# Antibody Fv substitutions against a Bacillus KTSC domain-containing protein

## The starting design

The starting design was an antibody Fv modelled against a KTSC domain-containing protein from Bacillus. All structures and effects on binding described here came from computational prediction, not laboratory measurement.

Target: MKRDPVQSTAMKSVGYEVAKQIVEVEFPDGDVYQYYPVPENIYKEFITADSLGTFFNKHIKPHYECRRINK

Starting design: VH: EVKLVESGGGLVKPGGSLKLSCAASGFASRKDELSWVRQTADKRLEWVASILLVTFTFYSGSVKGRFTISRDIARNILYLQMSSLRSEDTAMYYCARFIFNANEPFYWGQGTLVTVSA VL: DVVVTQTPLSLPVSLGDQASISCRSSQSLLSTLGHNYLEWYLQKPGQSPKLLIYKASNRASGVPDRFSGSGSGTDFTLKISRVEAEDLGVYYCFQSASGPYTFGGGTKLEIK

A model of the two together, with the target as the first chain:
């Protein structure tokens, strides 16, 4: 999945796959996780939030299934 | 002060190509959704395409496969590359900043006219 | 695709009257965050559209309090409590809940 670099202490890059509603997050330690199914409008709220880390911890991490896709 | 200024409109033949530009000033955030919206002579508004960050792009069905939205973050310029133009693409093209956050202003440019005619 | 349908297409009013414009969506615009992704715009003659209402009920900065938005899910209303001459133009609703984004067909506010 293509990701964009972001200005955040909580994550390095983020991406979204519309058809499967997958948010992909690269963390500072190099781990990459996918969260699903995240609605498109939630992803847009996420990437436009004042703090990506705060939004992620409040509205994405506790509410969606995830998997780590790298080792 | 936030400004959006469109350019690159003009007269083009059916099947032709044109590249629109939108110079944005007064904001430096990559967190905004930047969009192209067009208005036809009958005053109908049609959303054309949007970009969030650099890689998340999406299009109206009427332009998908023919138009490409892109941006130059460093120069703060939004682009619309149009190809395979048709008469129904004739419209005033606006650059717009769509915001889901209540704390930031909403802005539309003045528009640039695209006429597709033989 | 999400279709938004605006009624009426033309709305003649007298100054000082209340005006009401309806927008109906083919799918719910309500998110799991409790937000409705519906906006209202006014385009005055010779100008670009300007935002009036976002997330169904929030007035944009500088918009007079005689404008109010209401509704949730699929049914939304814009009300002008006392129409003034500067309110003339075409009103559009717009959904941004799901791409492709879509505008309503417009409502022309006319003063007799």
């Amino acid at each position: 999945m293509k990701r964009d670099p972001v200005q955040s202490t909580a994550m390095k890059s983020v991406g979204y796959e519309v058809a499967k509603q997958i948010v992909e997050v690269e963390f500072p330690d190099g781990d990459v996780y996918q969260y699903y199914p995240v609605p498109e409008n939630i992803y847009k709220e996420f990437i436009t939030a004042d703090s990506l880390g705060t939004f992620f911890n409040k509205h994405i991490k506790p509410h969606y299934e995830c998997r780590r896709i790298n080792k | 002060e936030v400004k959006l200024v469109e350019s690159g409109g003009g007269l083009v033949k059916p099947g032709g190509s044109l590249k629109l530009s939108c110079a944005a000033s007064g904001f430096a955030s990559r967190k905004d959704e930047l969009s192209w919206v067009r208005q036809t002579a009958d005053k109908r508004l049609e959303w054309v395409a949007s970009i969030l960050l650099v890689t998340f792009t999406f299009y109206s069905g009427s332009v998908k496969g023919r138009f490409t939205i892109s941006r130059d973050i460093a120069r703060n310029i939004l682009y619309l590359q149009m190809s395979s133009l048709r008469s129904e693409d004739t419209a005033m093209y606006y650059c717009a900043r769509f915001i889901f956050n209540a704390n930031e202003p909403f802005y539309w440019g003045q528009g640039t006219l695209v006429t597709v005619s033989a | 695709d999400v279709v938004v349908t605006q009624t009426p297409l033309s709305l003649p009013v007298s100054l000082g009257d209340q005006a009401s414009i309806s927008c109906r969506s083919s799918q719910s615009l309500l998110s799991t965050l409790g937000h409705n992704y519906l906006e209202w715009y006014l385009q005055k003659p010779g100008q670009s559209p300007k935002l009036l209402i976002y997330k169904a009920s929030n007035r944009a900065s500088g918009v007079p309090d005689r404008f109010s938005g209401s509704g949730s899910g699929t049914d939304f209303t814009l009300k002008i409590s006392r129409v003034e001459a500067e309110d003339l133009g075409v009103y559009y609703c717009f959904q941004s809940a799901s791409g492709p984004y879509t505008f309503g067909g417009g409502t022309k506010l006319e003063i007799k």

Residues are numbered sequentially along each chain. Binder residues are marked VH or VL, and unmarked residues belong to the target.

CDR-H2 lay against Lys2 and Asp4 in the target's N-terminal loop and reached Tyr16, Val18, Tyr43, Lys44 and Ile47. The light chain followed the helix bearing Glu40, Asn41 and Glu45. VL Leu33 rested on a largely hydrophobic patch, while VL His35, VL Tyr37 and VL Lys55 surrounded Glu45.

## Round 1: VL Ser98Glu

VL Ser98Glu left predicted binding essentially unchanged and was not kept. Serine and glutamate both only grazed Glu40, suggesting that this CDR-L3 position contributed little.

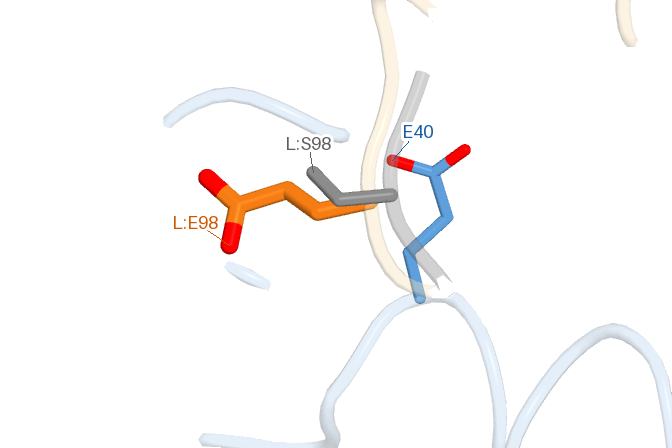
VL Ser98Glu beside Glu40, with the old side chain gray, the new one orange and target residues blue. Each close-up shows one of several predicted models, with close polar atoms joined by dashes; the description keeps to bonds found in a majority of the models.

## Round 2: VH Val54Tyr/Thr55Arg

Predicted binding was weaker with VH Val54Tyr/Thr55Arg, which was discarded. Both original CDR-H2 residues had hydrogen-bonded to Asp4 through their backbones, and the threonine also used its hydroxyl and lay against Lys2. The larger side chains may have crowded this close fit, but the variant could not be placed reliably.

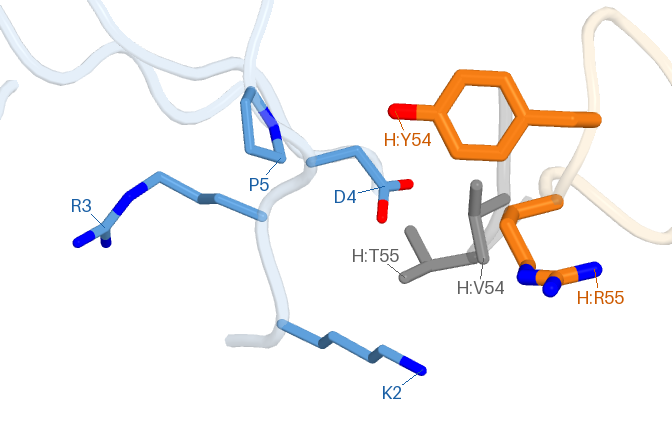
VH Val54Tyr/Thr55Arg near Lys2, Arg3, Asp4 and Pro5.

## Round 3: VL Leu33Ser

VL Leu33Ser weakened predicted binding and was rejected. This CDR-L1 leucine had covered Ile42, Glu45, Phe55 and His59, whereas serine only hydrogen-bonded to Glu45. VL Ser31 also gained a bond to Glu45, but VL His35 and VL Lys55 lost theirs. The new polar contacts apparently could not replace the leucine's hydrophobic cover.

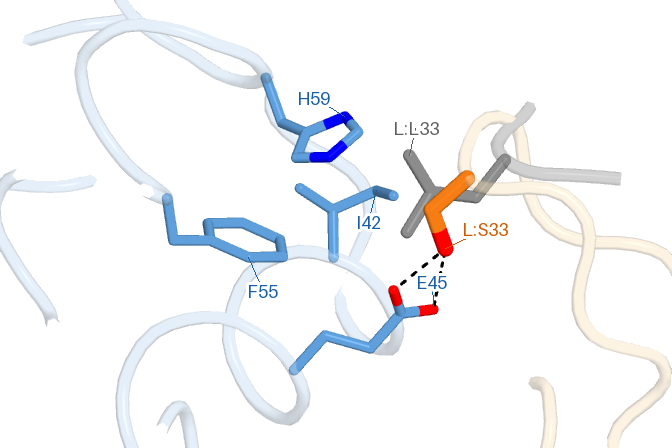
VL Leu33Ser with Ile42, Glu45, Phe55 and His59.

## Round 4: VH Leu53Ser, VL Leu33Phe

Combining VH Leu53Ser with VL Leu33Phe made predicted binding much weaker, and neither was kept. The VH leucine had rested on Asp4 and Ile47, and the VL leucine on the patch around Phe55. Serine offers less nonpolar surface and phenylalanine needs more room, but no dependable pose emerged to show which mattered.

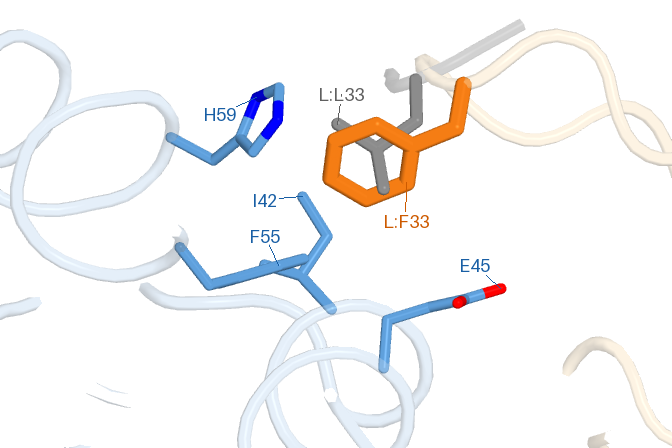
VL Leu33Phe with Ile42, Glu45, Phe55 and His59.

## Round 5: VH Leu52Val, VL Ala97Leu

VH Leu52Val with VL Ala97Leu had little effect on predicted binding and was not adopted. The CDR-H2 valine preserved packing on Lys44 and Ile47, while the CDR-L3 leucine traded a backbone hydrogen bond to Asn41 for side-chain packing. VH Lys31 lost its bond to the Asp50 backbone, and VL His35 its bond to Glu45. Gains and losses may have cancelled.

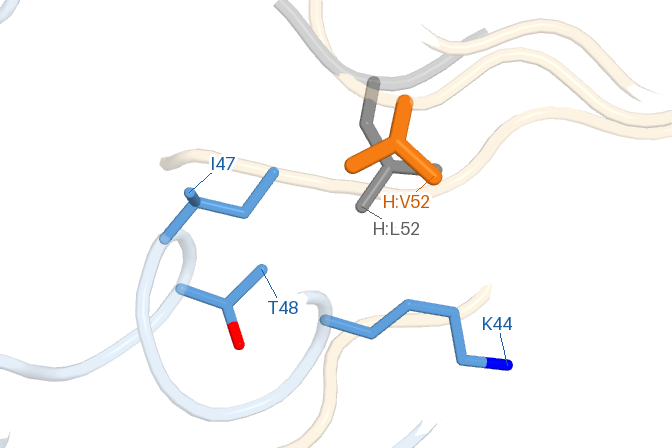
VH Leu52Val with Lys44, Ile47 and Thr48.

## Round 6: VL Thr32Gly/Tyr37Ser/Ser98Glu

VL Thr32Gly/Tyr37Ser/Ser98Glu gave weaker predicted binding and was dropped. The variant's pose was uncertain. The threonine had only brushed Ile42 and Tyr64, and VL Ser98Glu alone had been neutral. Losing the CDR-L1 tyrosine, which lay against Asn41 and hydrogen-bonded to Glu45, was therefore a plausible but unproven cause.

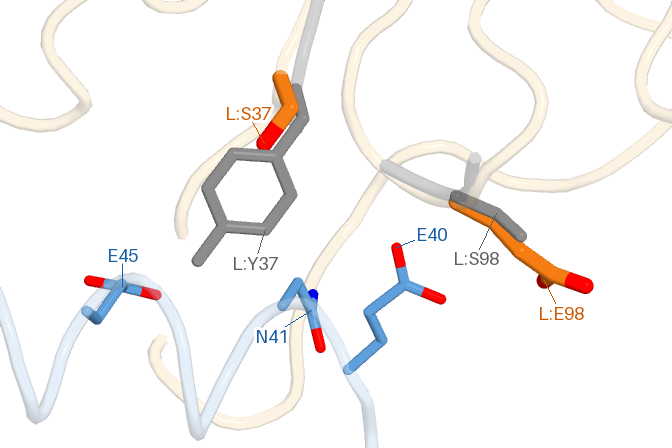
VL Tyr37Ser/Ser98Glu near Glu40, Asn41 and Glu45.

## Round 7: VL Ser31Asn

With VL Ser31Asn, predicted binding stayed about the same, and the starting design remained the best design so far. Serine had scarcely reached Asn41 and Ile42 from CDR-L1, whereas the longer amide hydrogen-bonded to Asn41 and Glu45 and contacted Ile42. Loss of the salt bridge between VL Lys55 and Glu45 may have offset these gains.

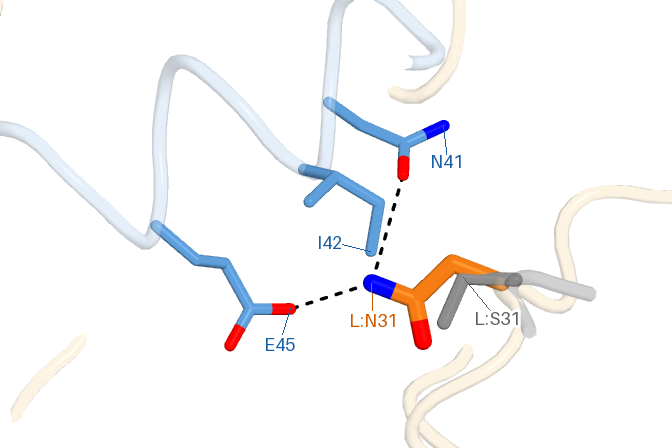
VL Ser31Asn with Asn41, Ile42 and Glu45.

## Round 8: VL Leu33Pro/Tyr37Trp

Under VL Leu33Pro/Tyr37Trp, predicted binding became weaker, so the pair was set aside. Both new residues kept their predecessors' partners, and VL Ser31 and VL His35 added contacts with Glu45. However, the VL Lys55 salt bridge disappeared, as did hydrogen bonds from VL Ala97 to Asn41 and VH Lys31 to Asp50. The rigid proline or larger ring may have shifted the surrounding fit.

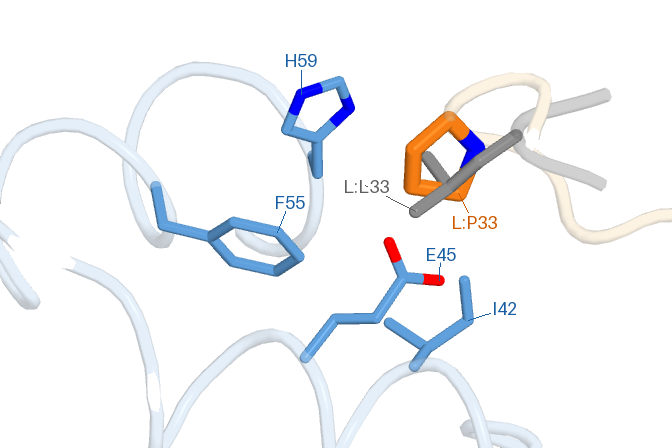
VL Leu33Pro with Ile42, Glu45, Phe55 and His59.

## Round 9: VH Phe56Val

VH Phe56Val strengthened predicted binding and became the best design so far. Valine retained contact with Tyr16 and Tyr43 but gave up Val18. Elsewhere in CDR-H2, VH Leu52 exchanged Ile47 for Tyr43, and VH Phe58 gained packing on Glu40. The smaller side chain probably let its neighbours settle more closely.

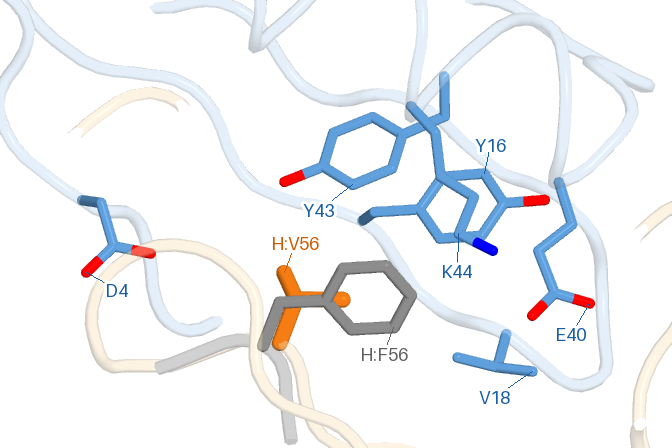
VH Phe56Val with Asp4, Tyr16, Val18, Glu40, Tyr43 and Lys44.

## Round 10: VH Thr55Arg, VL Ser31Ile

Predicted binding was far weaker after VH Thr55Arg and VL Ser31Ile, and both were discarded. Arginine formed a salt bridge with Asp4, but gave up the threonine's hydrogen bonds and brought positive charge close to Lys2. Isoleucine made firmer contact with Asn41 than serine had, while VL Gly99 lost its backbone bond to Glu40. Repulsion and lost hydrogen bonds may have outweighed the salt bridge.

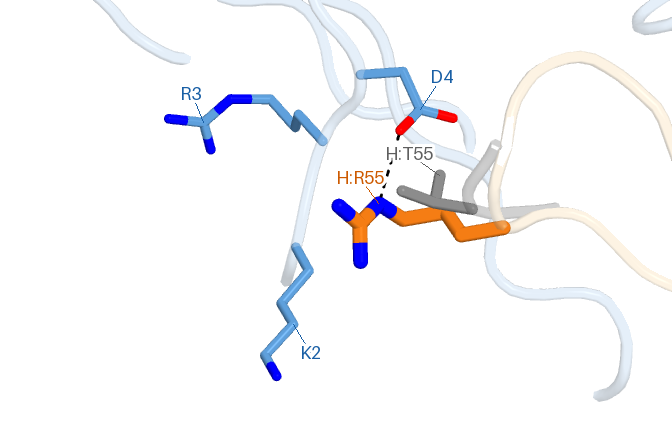
VH Thr55Arg with Lys2, Arg3 and Asp4.

## Round 11: VL Leu33Gly/Tyr37Glu

VL Leu33Gly/Tyr37Glu also produced much weaker predicted binding and was rejected. Glycine left the hydrophobic patch uncovered, and glutamate placed a negative charge beside Glu45, where tyrosine had offered a hydrogen bond. VL His35 and VL Lys55 lost their bonds to Glu45, and VL Ala97 its bond to Asn41. Both substitutions plausibly contributed.

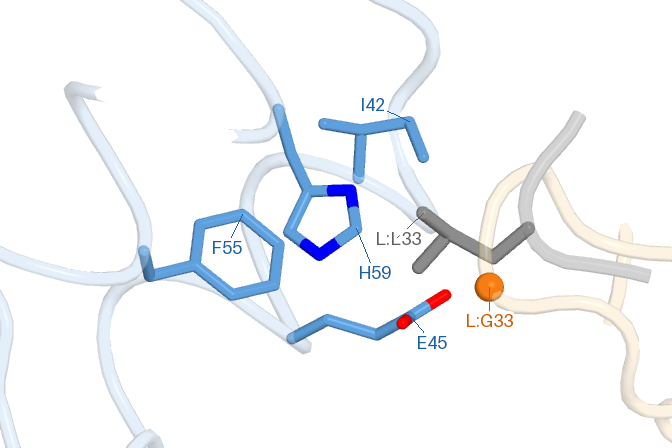
VL Leu33Gly with Ile42, Glu45, Phe55 and His59.

## Round 12: VH Leu52Asp, VL Ala56Gly

Pairing VH Leu52Asp with VL Ala56Gly sharply weakened predicted binding, and neither was retained. Aspartate hydrogen-bonded to Tyr43 in place of the leucine's packing on Tyr43 and Lys44. VH Leu53 ceded Asp4 and Ile47 to VH Val54, which lost its backbone bond, although VH Lys31 gained a salt bridge with Asp50. VL position 56, in CDR-L2, made no lasting contact either way, so a charge at a nonpolar site seemed the likelier cause.

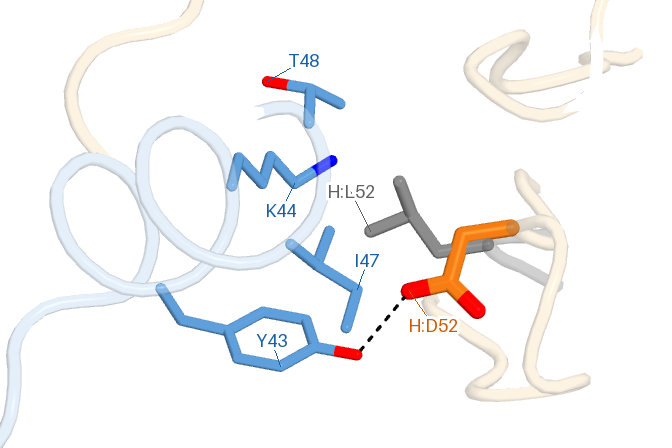
VH Leu52Asp with Tyr43, Lys44, Ile47 and Thr48.

## Round 13: VH Leu53Lys/Thr57Val, VL Gly99Tyr

VH Leu53Lys/Thr57Val with VL Gly99Tyr left predicted binding far weaker and was not kept. Lysine still lay against Asp4 and Ile47, and valine, like threonine, only skimmed Val18. Tyrosine replaced the CDR-L3 backbone bond to Glu40 with packing. VL Ser96 gained a backbone bond to Lys44, but VH Phe58 lost packing on Glu40 and VL Tyr101 on Lys44. These changes did not clearly explain so large a decline.

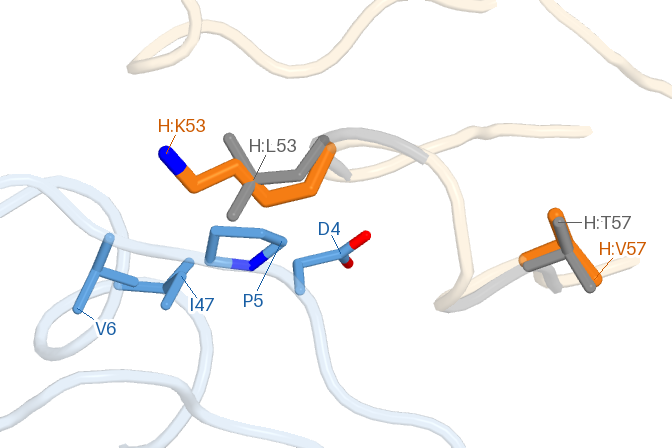
VH Leu53Lys/Thr57Val near Asp4, Pro5, Val6 and Ile47.

## Round 14: VL Ala97Phe/Gly99Ser

With VL Ala97Phe/Gly99Ser, predicted binding was stronger, and the pair joined VH Phe56Val in the best design so far. Both CDR-L3 residues preserved their backbone hydrogen bonds, while phenylalanine added packing on Asn41 and the serine hydroxyl bonded to Glu40. Adding contacts without sacrificing those bonds probably helped, even though VH Leu52 lost Tyr43.

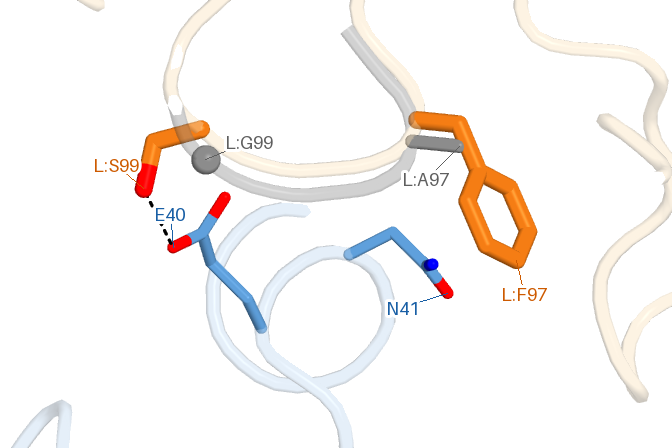
VL Ala97Phe/Gly99Ser with Glu40 and Asn41.

## Round 15: VH Phe58Leu, VL Ser31Asn/Ser96Asn

VH Phe58Leu with VL Ser31Asn/Ser96Asn made predicted binding stronger again and was adopted. Leucine kept Val18 and Glu40 but released Lys44, to which VL Asn96 formed a new backbone hydrogen bond. VL Asn31 bonded to Asn41 and Glu45, VL Tyr101 bonded to Glu40, and VH Leu52 regained Tyr43. Some packing was lost, including VH Val56 on Tyr43 and VL Leu33 on Glu45. The richer polar network may explain the gain, but no substitution could be credited individually, and VL Ser31Asn alone had earlier been neutral.

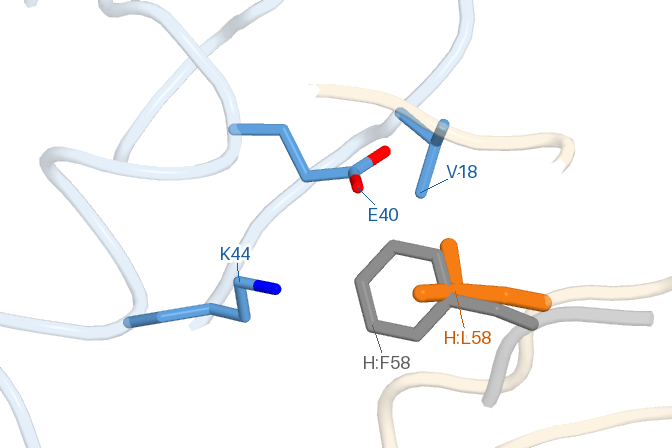
VH Phe58Leu with Val18, Glu40 and Lys44.

## The best design and the target's preferences

The best design overall carried VH Phe56Val/Phe58Leu and VL Ser31Asn/Ser96Asn/Ala97Phe/Gly99Ser. Its interface was modelled with confidence, and its predicted binding was much stronger than at the start.

Final design: VH: EVKLVESGGGLVKPGGSLKLSCAASGFASRKDELSWVRQTADKRLEWVASILLVTVTLYSGSVKGRFTISRDIARNILYLQMSSLRSEDTAMYYCARFIFNANEPFYWGQGTLVTVSA VL: DVVVTQTPLSLPVSLGDQASISCRSSQSLLNTLGHNYLEWYLQKPGQSPKLLIYKASNRASGVPDRFSGSGSGTDFTLKISRVEAEDLGVYYCFQNFSSPYTFGGGTKLEIK

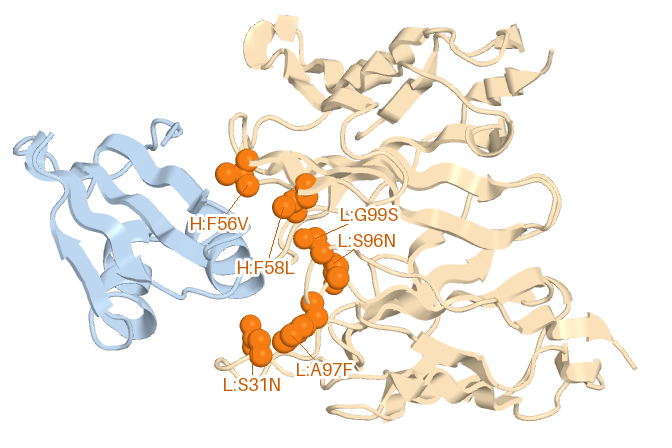
The whole final complex, with the target pale blue, the binder pale orange and side chains that differ from the start as orange spheres.

In CDR-H2, the predictions favored aliphatic side chains at VH 52, 53, 56 and 58, facing Tyr16, Val18, Tyr43, Lys44 and Ile47. Valine in place of phenylalanine at VH 56 was the only gain traced to a single substitution. Compact VH Val54 and VH Thr55 maintained the hydrogen bonds to Asp4.

On the light chain, the predictions favored leucine at VL 33, over Ile42, Phe55 and His59, and hydrogen-bond donors at VL 31, 35 and 37, around Glu45. In CDR-L3, they favored VL Asn96, VL Phe97 and VL Ser99, whose backbones bonded to Lys44, Asn41 and Glu40, respectively, alongside VL Tyr101.

The predictions argued against shrinking VL Leu33 to a polar residue. Less certainly, because these substitutions came in combinations, they disfavored charge at VH 52 or 53, arginine beside Lys2, an acid beside Glu45 and a bulky ring at VL 99.